# Tuning a nanobody against Loki profilin-2

The target is Loki profilin-2, from Lokiarchaeum sp.: MSEKIEGIIDDLLNVEENADAIAIIGKDGQIVTQTENWNVSNDLEIINELLNEKLALGEKGITSLSIQGIKYMIVENTEERKIGTNITGKGHVLICPIPIGGPGALIAYVNPRAGPRDLLFNVQEYAKKLINLI

The starting nanobody, numbered sequentially along its chain: EVQLVESGGRLVRTGGSLRLSCAASGLILSKYTMSWFRQAPGKEREVVADIYKDGSYTWHADFVKGRFTISRDNAKNTVYLQMNSLKPEDTAVYYCARRSPFRGSDYYHWGQGTQVTVSS

Predicted structure:
């Protein structure tokens, strides 16, 4: 099971030059896998709060999160995607709930050479491949 | 669909030099740490050198330090091993591999290998 998930994530890393790190959150709110260059385990509480909040149309919700000590301001927060940007140029995080609305997710670190939405289509398509695996 | 192809191995005399190449297709090498390994007959495969994805850091095993240099050309999607001051004990099949993004002790997409033979 984990090997199939790792294969999908490895393929995503290979097709998305600016996706530098990935973490997968399962439906129990725990890490299924993460790339060795990024450890989100100490940030699971805020990540799960973000994934489990229920927002009315137009409601903002949680406005920032930190991962490994880097703070990201949330610039998009919907059931389909959550996007954070570090305002000092340290990159972005793209969170794709799995399924839409959670409770699981694919979380990608996007390096600062890309815009936070540049990778959105591919990351969302790869997140869909995980629906029945997590 | 992903291939790593080693080339450049041949017979050389002790003290000679040789440059190995590892060309990739279907894989963006600049995203990965790459390694050279070697395997002599009857022995286990051993790591020779590593190079970080952007070339900012290299590591070489003590038994080749000062003689071998790993390098990369990301524009050509290729990794190299420059081998100088060759010795008979360097005789082996040389492989390139990429490091797993999940566990630094795992390697993927091994090539077919290229034979290096160093004669006395």
């Amino acid at each position: 099971m984990s090997e199939k998930i790792e294969g999908i994530i490895d393929d995503l890393l290979n097709v998305e030059e600016n996706a530098d790190a990935i973490a997968i959150i399962g439906k129990d709110g725990q890490i299924v896998t993460q790339t060795e260059n990024w450890n989100v385990s100490n940030d699971l509480e805020i990540i799960n709060e973000l994934l489990n909040e229920k927002l009315a149309l137009g409601e903002k919700g949680i406005t920032s999160l930190s991962i490994q000590g880097i703070k990201y301001m949330i610039v998009e927060n919907t059931e389909e995607r959550k996007i954070g940007t570090n305002i000092t140029g340290k990159g972005h995080v793209l969170i794709c709930p799995i399924p839409i609305g959670g409770p699981g997710a694919l979380i990608a670190y996007v390096n600062p050479r890309a815009g936070p939405r540049d990778l959105l289509f591919n990351v969302q398509e790869y997140a869909k491949k995980l629906i029945n695996l997590i | 669909e992903v291939q790593l192809v080693e080339s450049g191995g041949r017979l050389v005399r002790t003290g000679g030099s040789l440059r190995l190449s590892c060309a990739a297709s279907g894989l963006i090498l600049s995203k990965y740490t790459m390694s050279w390994f070697r395997q002599a007959p009857g022995k286990e495969r051993e790591v020779v050198a590593d190079i970080y994805k952007d070339g900012s850091y290299t590591w070489h095993a003590d038994f080749v330090k000062g003689r071998f240099t790993i390098s990369r050309d990301n524009a050509k999607n290729t990794v190299y091993l420059q081998m100088n001051s060759l010795k008979p004990e360097d005789t082996a099949v040389y492989y390139c591999a990429r490091r797993s993004p999940f566990r630094g002790s795992d390697y993927y997409h091994w090539g077919q290998g290229t034979q290096v033979t160093v004669s006395s």

All structures and outcomes here are computed predictions, and real binding may differ.

## 1. What does F102S do in CDR3?

Predicted binding is sharply reduced. The binder's Phe102, in its third binding loop (CDR3), rests against Glu6, Ile9 and Thr35 of the target. With serine there, the nanobody has no reliable placement, probably because a small, polar side chain cannot cover the surface that the ring buries.

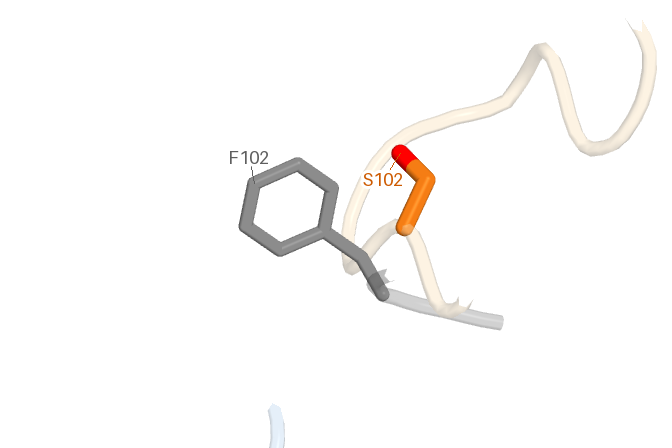
F102S, with the old binder laid onto the new pose, the old side chain gray and the new one orange; target residues, blue in other close-ups, are too distant to be drawn. The close-ups each come from a single predicted structure, whose polar contacts are dashed; the description keeps to bonds found in a majority of the models.

## 2. How does F102L compare?

This candidate scores below the starting design. Leucine is hydrophobic, but it is branched where phenylalanine is broad and flat, and the pose is again uncertain. The target patch around Ile9 seems to need more than a greasy side chain.

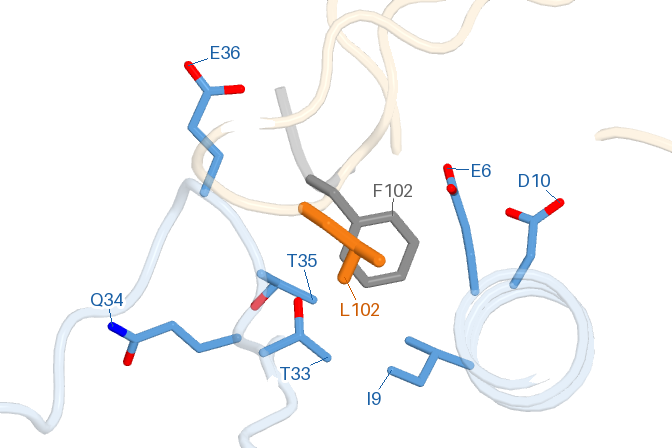
F102L beside target residues including Glu6, Ile9 and Thr35.

## 3. What happens next door with P101Y?

The modelled interface deteriorates badly. The binder's Pro101 sits against target Leu13, and its backbone hydrogen-bonds to that of target Glu36. Tyrosine yields no convincing complex. Proline's compact ring restricts the backbone, so replacing it may both loosen the loop and crowd the site.

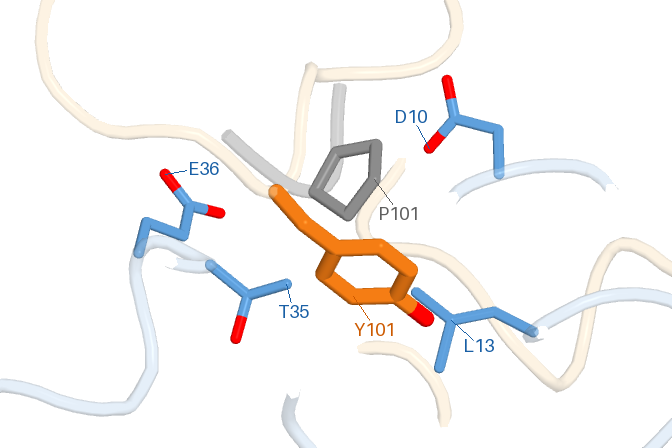
P101Y with target Asp10, Leu13, Thr35 and Glu36.

## 4. What is the effect of H109N?

It is predicted to be advantageous, and this candidate becomes the best design so far. His109, at the end of the binder's CDR3, only grazes target Asp10, and the smaller asparagine makes no lasting contact with the target. The contacts do not explain the gain.

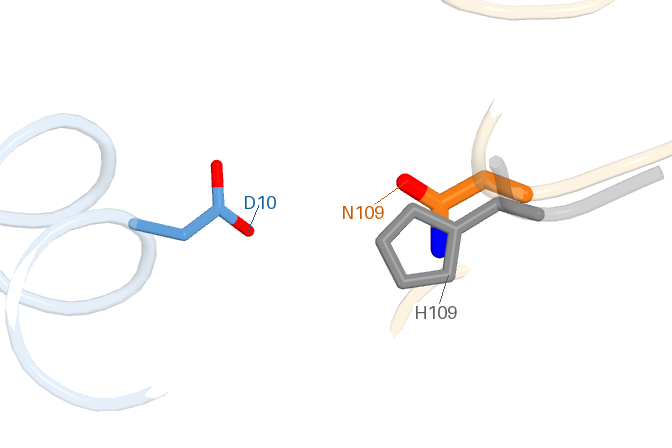
H109N near target Asp10.

## 5. How does Y52I+F102L+N109H fare?

The combination is predicted to diminish binding. Binder positions 52 and 109 have no stable target contact before or after. Leu102 touches target Met1, Glu6 and Thr35 but misses Ile9, which phenylalanine reaches. Among other shifts, the binder's Arg103 loses its salt bridge to target Glu6, while Tyr32 gains a hydrogen bond to target Asp10. F102L has already hurt on its own and N109H undoes a gain, so both may contribute.

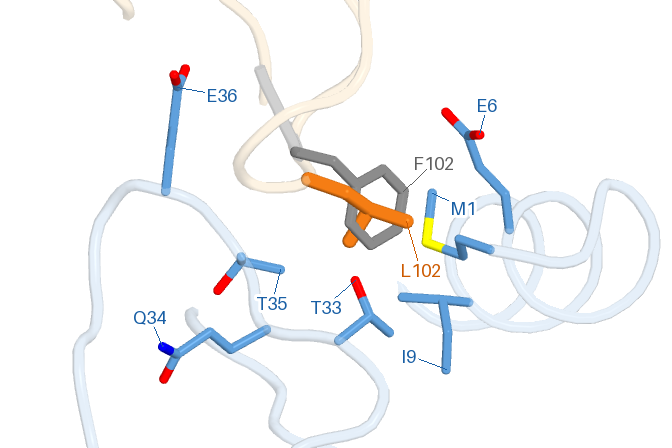
F102L, one of this candidate's substitutions, with target residues including Met1, Glu6, Ile9 and Thr35.

## 6. What does I28V change in CDR1?

Predicted binding is essentially unchanged, and the substitution is not kept. The binder's Ile28 lies against target Glu17 and forms a backbone hydrogen bond with target Asn14. Valine, one carbon smaller, holds neither contact. The binder also loses the links from Gly26 to Asn14 and from Tyr108 to target Asp10, but its Tyr32 picks up a hydrogen bond to Asn14, which may compensate.

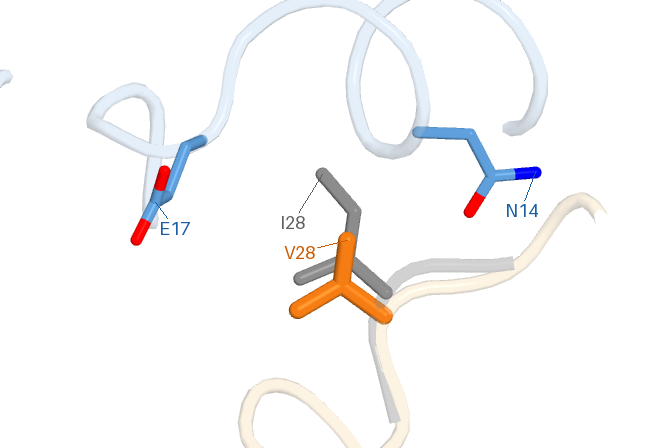
I28V with target Asn14 and Glu17.

## 7. What does F102L do with Asn109 in place?

It scores far below the best design so far. Without the binder's ring against target Glu6, Ile9 and Thr35, the complex cannot be placed with confidence. Whatever Asn109 contributes to the nanobody, it does not make leucine an adequate replacement.

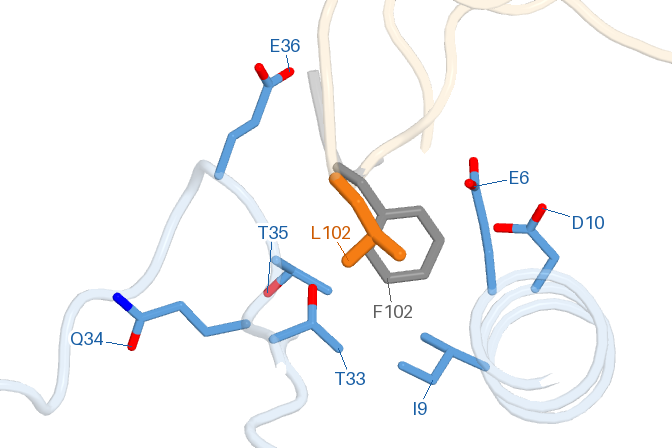
F102L in the Asn109 design, with target residues including Glu6, Ile9 and Thr35.

## 8. And what about F102K?

Lysine is predicted to be very damaging, and no dependable pose emerges. A positive charge might seem to suit the nearby target residues Glu6 and Asp10. Taken with serine and leucine, however, the result suggests that this binder position depends on the shape and packing of a ring.

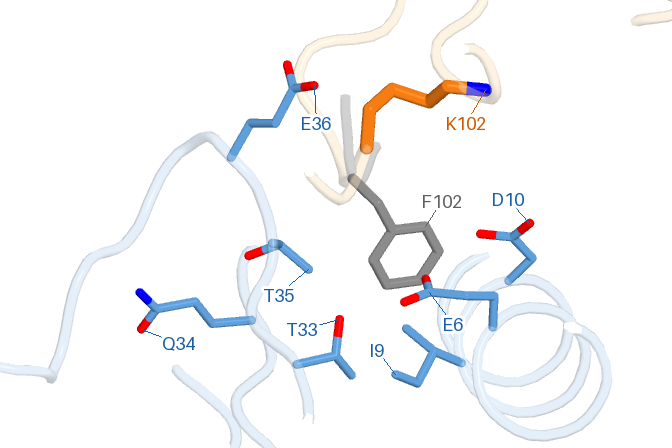
F102K among target residues including Glu6, Ile9, Asp10 and Thr35.

## 9. Where does I28V+Y52I+Y57E land?

The modelled interface improves, and all three substitutions are carried forward alongside Asn109. The binder's Val28 gives up the contacts with target Asn14 and Glu17, and CDR2 positions 52 and 57 make no consistent target contact in either form. Elsewhere, binder Arg99 gains a salt bridge to target Glu36, hinting at an indirect effect on the loops. I28V was neutral alone, and no single substitution can be credited.

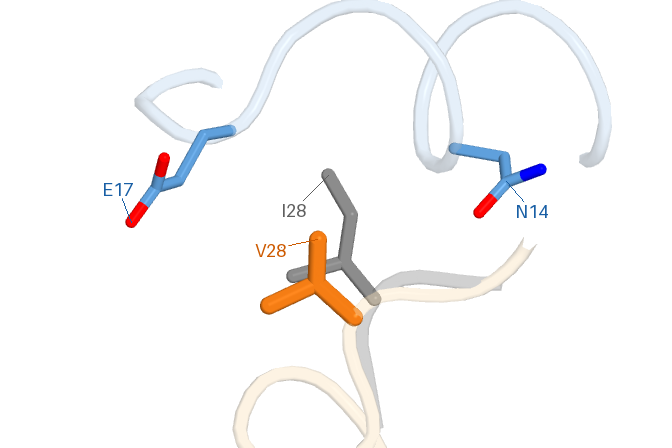
I28V, one of this candidate's substitutions, with target Asn14 and Glu17.

## 10. What comes of R98K+F102S+R103K?

Predicted binding falls steeply. The binder's Arg98 and Arg103 form salt bridges with target Asp10 and Glu6 respectively, while Phe102 now touches target Gln34 as well as its earlier partners. The altered nanobody finds no trustworthy pose. Both lysines keep the positive charge, and F102S was very harmful alone, so this says little about whether lysine can replace arginine.

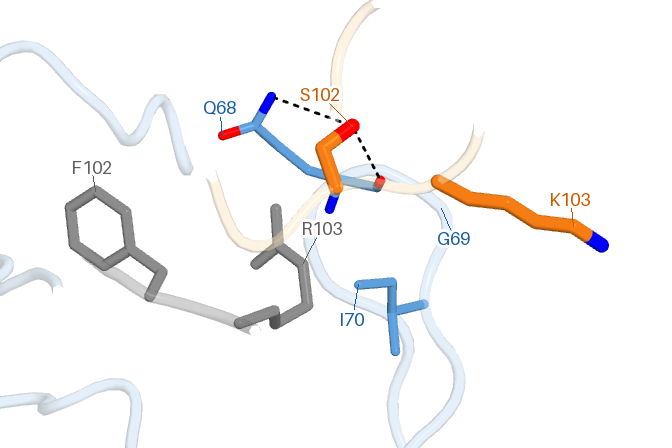
F102S and R103K, with the old binder laid onto the new pose, near target Gln68, Gly69 and Ile70.

## 11. How does the design respond to R98Y?

The modelled interface deteriorates severely, leaving the nanobody's position in doubt. The binder's Arg98 pairs its positive charge with the carboxylate of target Asp10. Tyrosine can donate a hydrogen bond but is neutral and differently shaped, so the missing salt bridge is a likely cause.

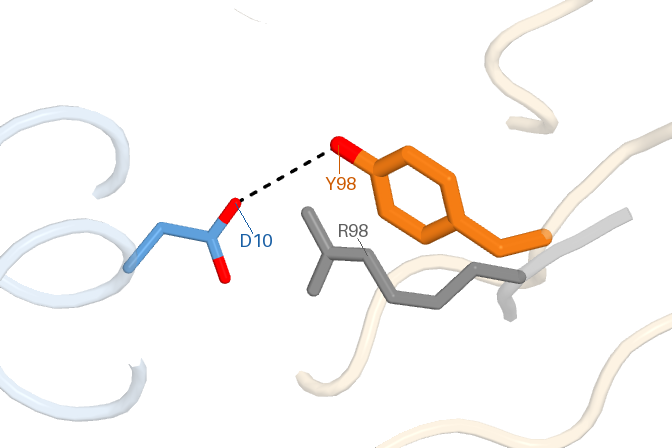
R98Y with target Asp10.

## 12. What does K31Y do in CDR1?

It is predicted to diminish binding greatly. The binder's Lys31 hydrogen-bonds to the backbone of target Leu13, Glu16 and Ala19 and leans on Glu17, where a helix gives way to a loop. Lysine's ammonium group can serve several backbone carbonyls at once. Tyrosine's hydroxyl probably cannot do that job, and the prediction settles on no clear complex.

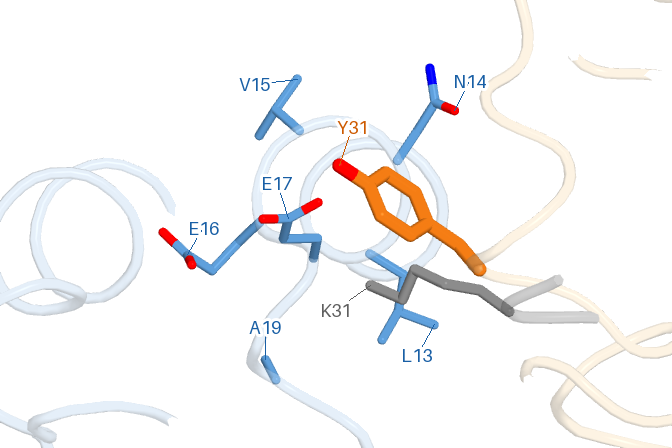
K31Y with target residues including Leu13, Glu16, Glu17 and Ala19.

## 13. How does K31F fare at the same position?

This candidate also scores far below the best design so far, with an unreliable pose. Phenylalanine's side chain has no hydrogen bond donor to offer the target backbone. Both aromatic results suggest that the site suits a slender side chain with a charged tip.

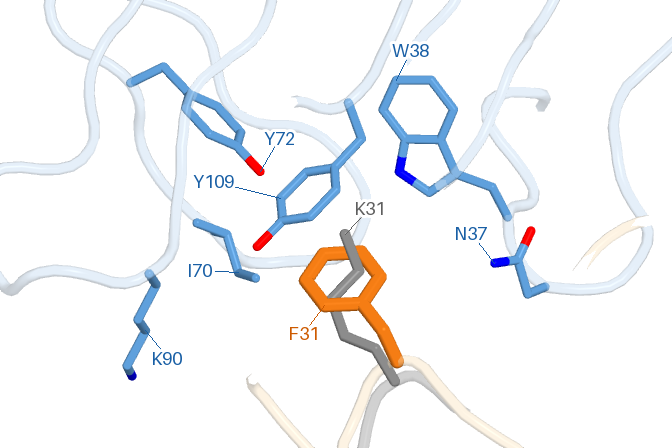
K31F, with the old binder laid onto the new pose, near target residues including Asn37, Trp38, Ile70 and Tyr72.

## 14. What follows from Y32Q?

The substitution is predicted to be tolerated, with no clear gain, so Tyr32 stays in the binder. This CDR1 tyrosine only brushes target Asp10, Leu13 and Asn14. Glutamine forms a hydrogen bond to Asn14, but the salt bridge from binder Arg99 to target Glu36 disappears, and the two changes may cancel.

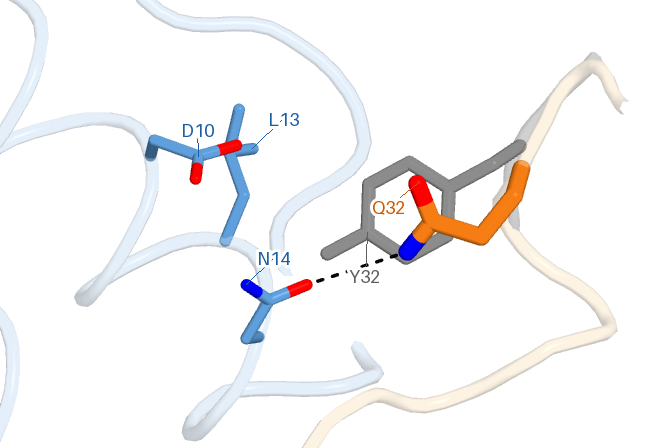
Y32Q with target Asp10, Leu13 and Asn14.

## 15. What is the result of L27T?

Predicted binding is reduced. In the binder's CDR1, Leu27 hardly reaches target Asn14, whereas threonine hydrogen-bonds to it. Binder Val28 and Tyr32 also gain hydrogen bonds, to target Asn14 and Asp10. Meanwhile, binder Lys31 shifts its packing from target Glu17 to Leu13, and Arg99 loses its bridge to target Glu36. The contacts give no clear reason for the drop, and they show that extra hydrogen bonds need not mean a better design.

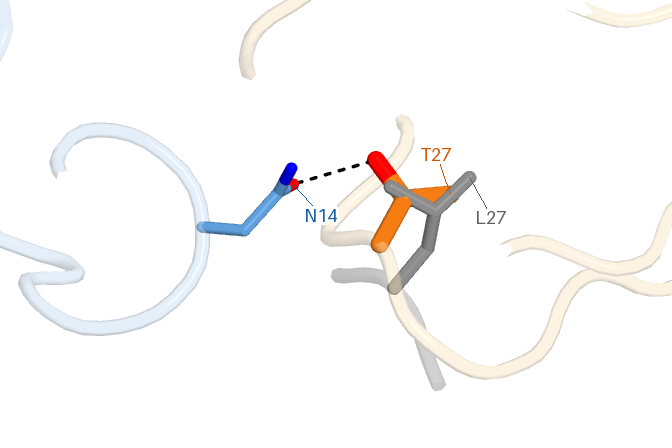
L27T with target Asn14.

## 16. What happens with R103Y in CDR3?

It is predicted to be highly damaging. The binder's Arg103 forms a salt bridge with target Glu6, and with tyrosine there is no well-defined complex. Losing a positive charge beside an acidic helix could be responsible, as could fitting a bulky ring into this loop.

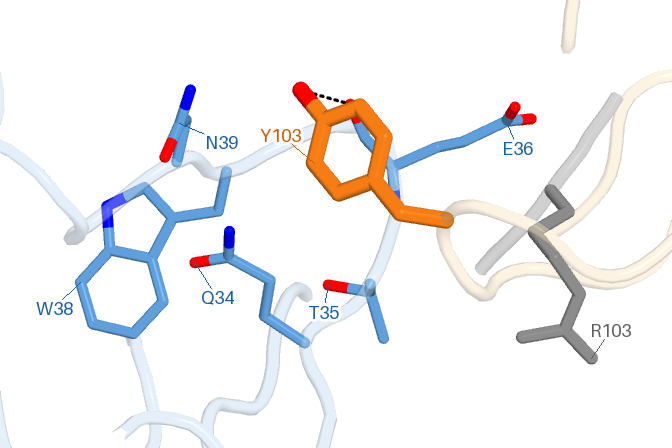
R103Y, with the old binder laid onto the new pose, near target Gln34, Thr35, Glu36, Trp38 and Asn39.

## 17. What does K53Y do in CDR2?

Predicted binding is slightly improved, making this the best design so far. The binder's Lys53 only skims target Asp20 and Asn37, while the broader tyrosine lies against target Glu36 and Asn37. Binder Thr33 gains a hydrogen bond to Glu36, Val28 meets target Glu17, and Lys31 moves its packing from Glu17 to target Asp20. The salt bridges made by binder Arg99 and Arg103 are lost, which may be why the gain is small.

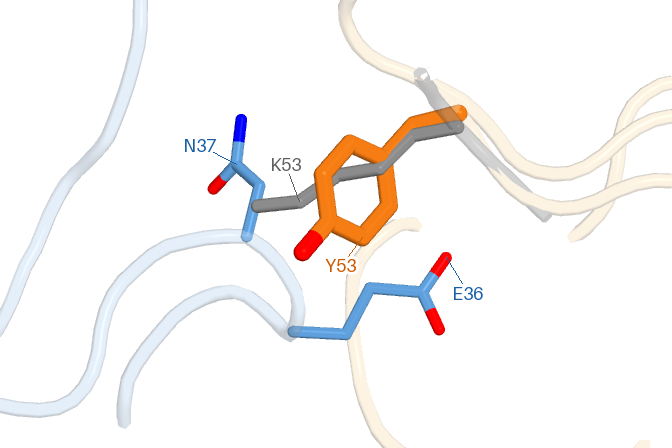
K53Y, with the old binder laid onto the new pose, beside target Glu36 and Asn37.

## 18. How does Y53W compare?

Tryptophan is predicted to boost binding, and it is kept. The binder's Trp53 rests on the same target residues as the tyrosine, Glu36 and Asn37. Its larger double ring plausibly covers this loop more fully, since even polar residues offer carbon atoms and flat amide groups to pack against.

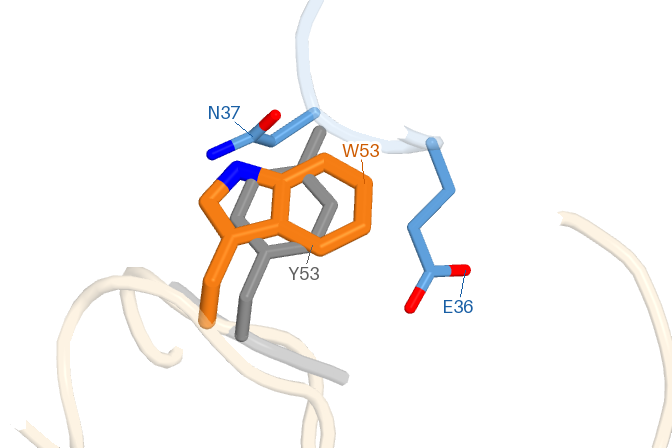
Y53W with target Glu36 and Asn37.

## What does this target want from a binder?

The best design overall carries I28V+Y52I+K53W+Y57E+H109N. It scores far above the starting nanobody, and its interface is predicted with confidence.

Its sequence is: EVQLVESGGRLVRTGGSLRLSCAASGLVLSKYTMSWFRQAPGKEREVVADIIWDGSETWHADFVKGRFTISRDNAKNTVYLQMNSLKPEDTAVYYCARRSPFRGSDYYNWGQGTQVTVSS

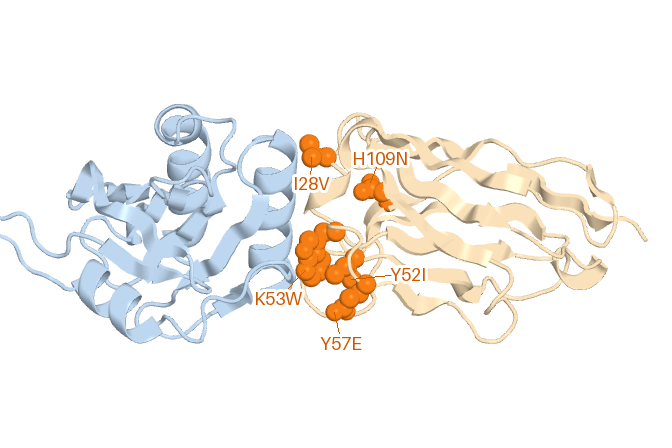
The whole final complex, with the target pale blue, the binder pale orange and the side chains that differ from the start as orange spheres.

The predictions favor keeping the core of CDR3. That means a phenylalanine ring at binder position 102 against target Glu6, Ile9, Gln34 and Thr35, a compact proline at 101 against target Leu13, and a positively charged arginine at 98 paired with target Asp10. In CDR1, they favor lysine at 31, donating hydrogen bonds to the target backbone between Leu13 and Ala19. Arginine is also preferred to tyrosine at binder position 103, although the final design lacks its salt bridge.

Around that core, the predictions favor a large aromatic side chain at binder position 53, with tryptophan the best of those tried, covering target Glu36 and Asn37. In the final model, binder Thr33 and Arg99 also engage Glu36. The binder's Asn109 and the combination of Val28, Ile52 and Glu57 are favored too, for reasons the contacts leave unclear.

The changes to avoid in the binder are serine, leucine or lysine at 102, tyrosine or phenylalanine at 31, tyrosine at 98, 101 or 103, and threonine at 27. Added aromatic bulk is expected to help at position 53, where the original side chain made little contact, and to hurt where it displaces a well-placed charge or the loop's proline.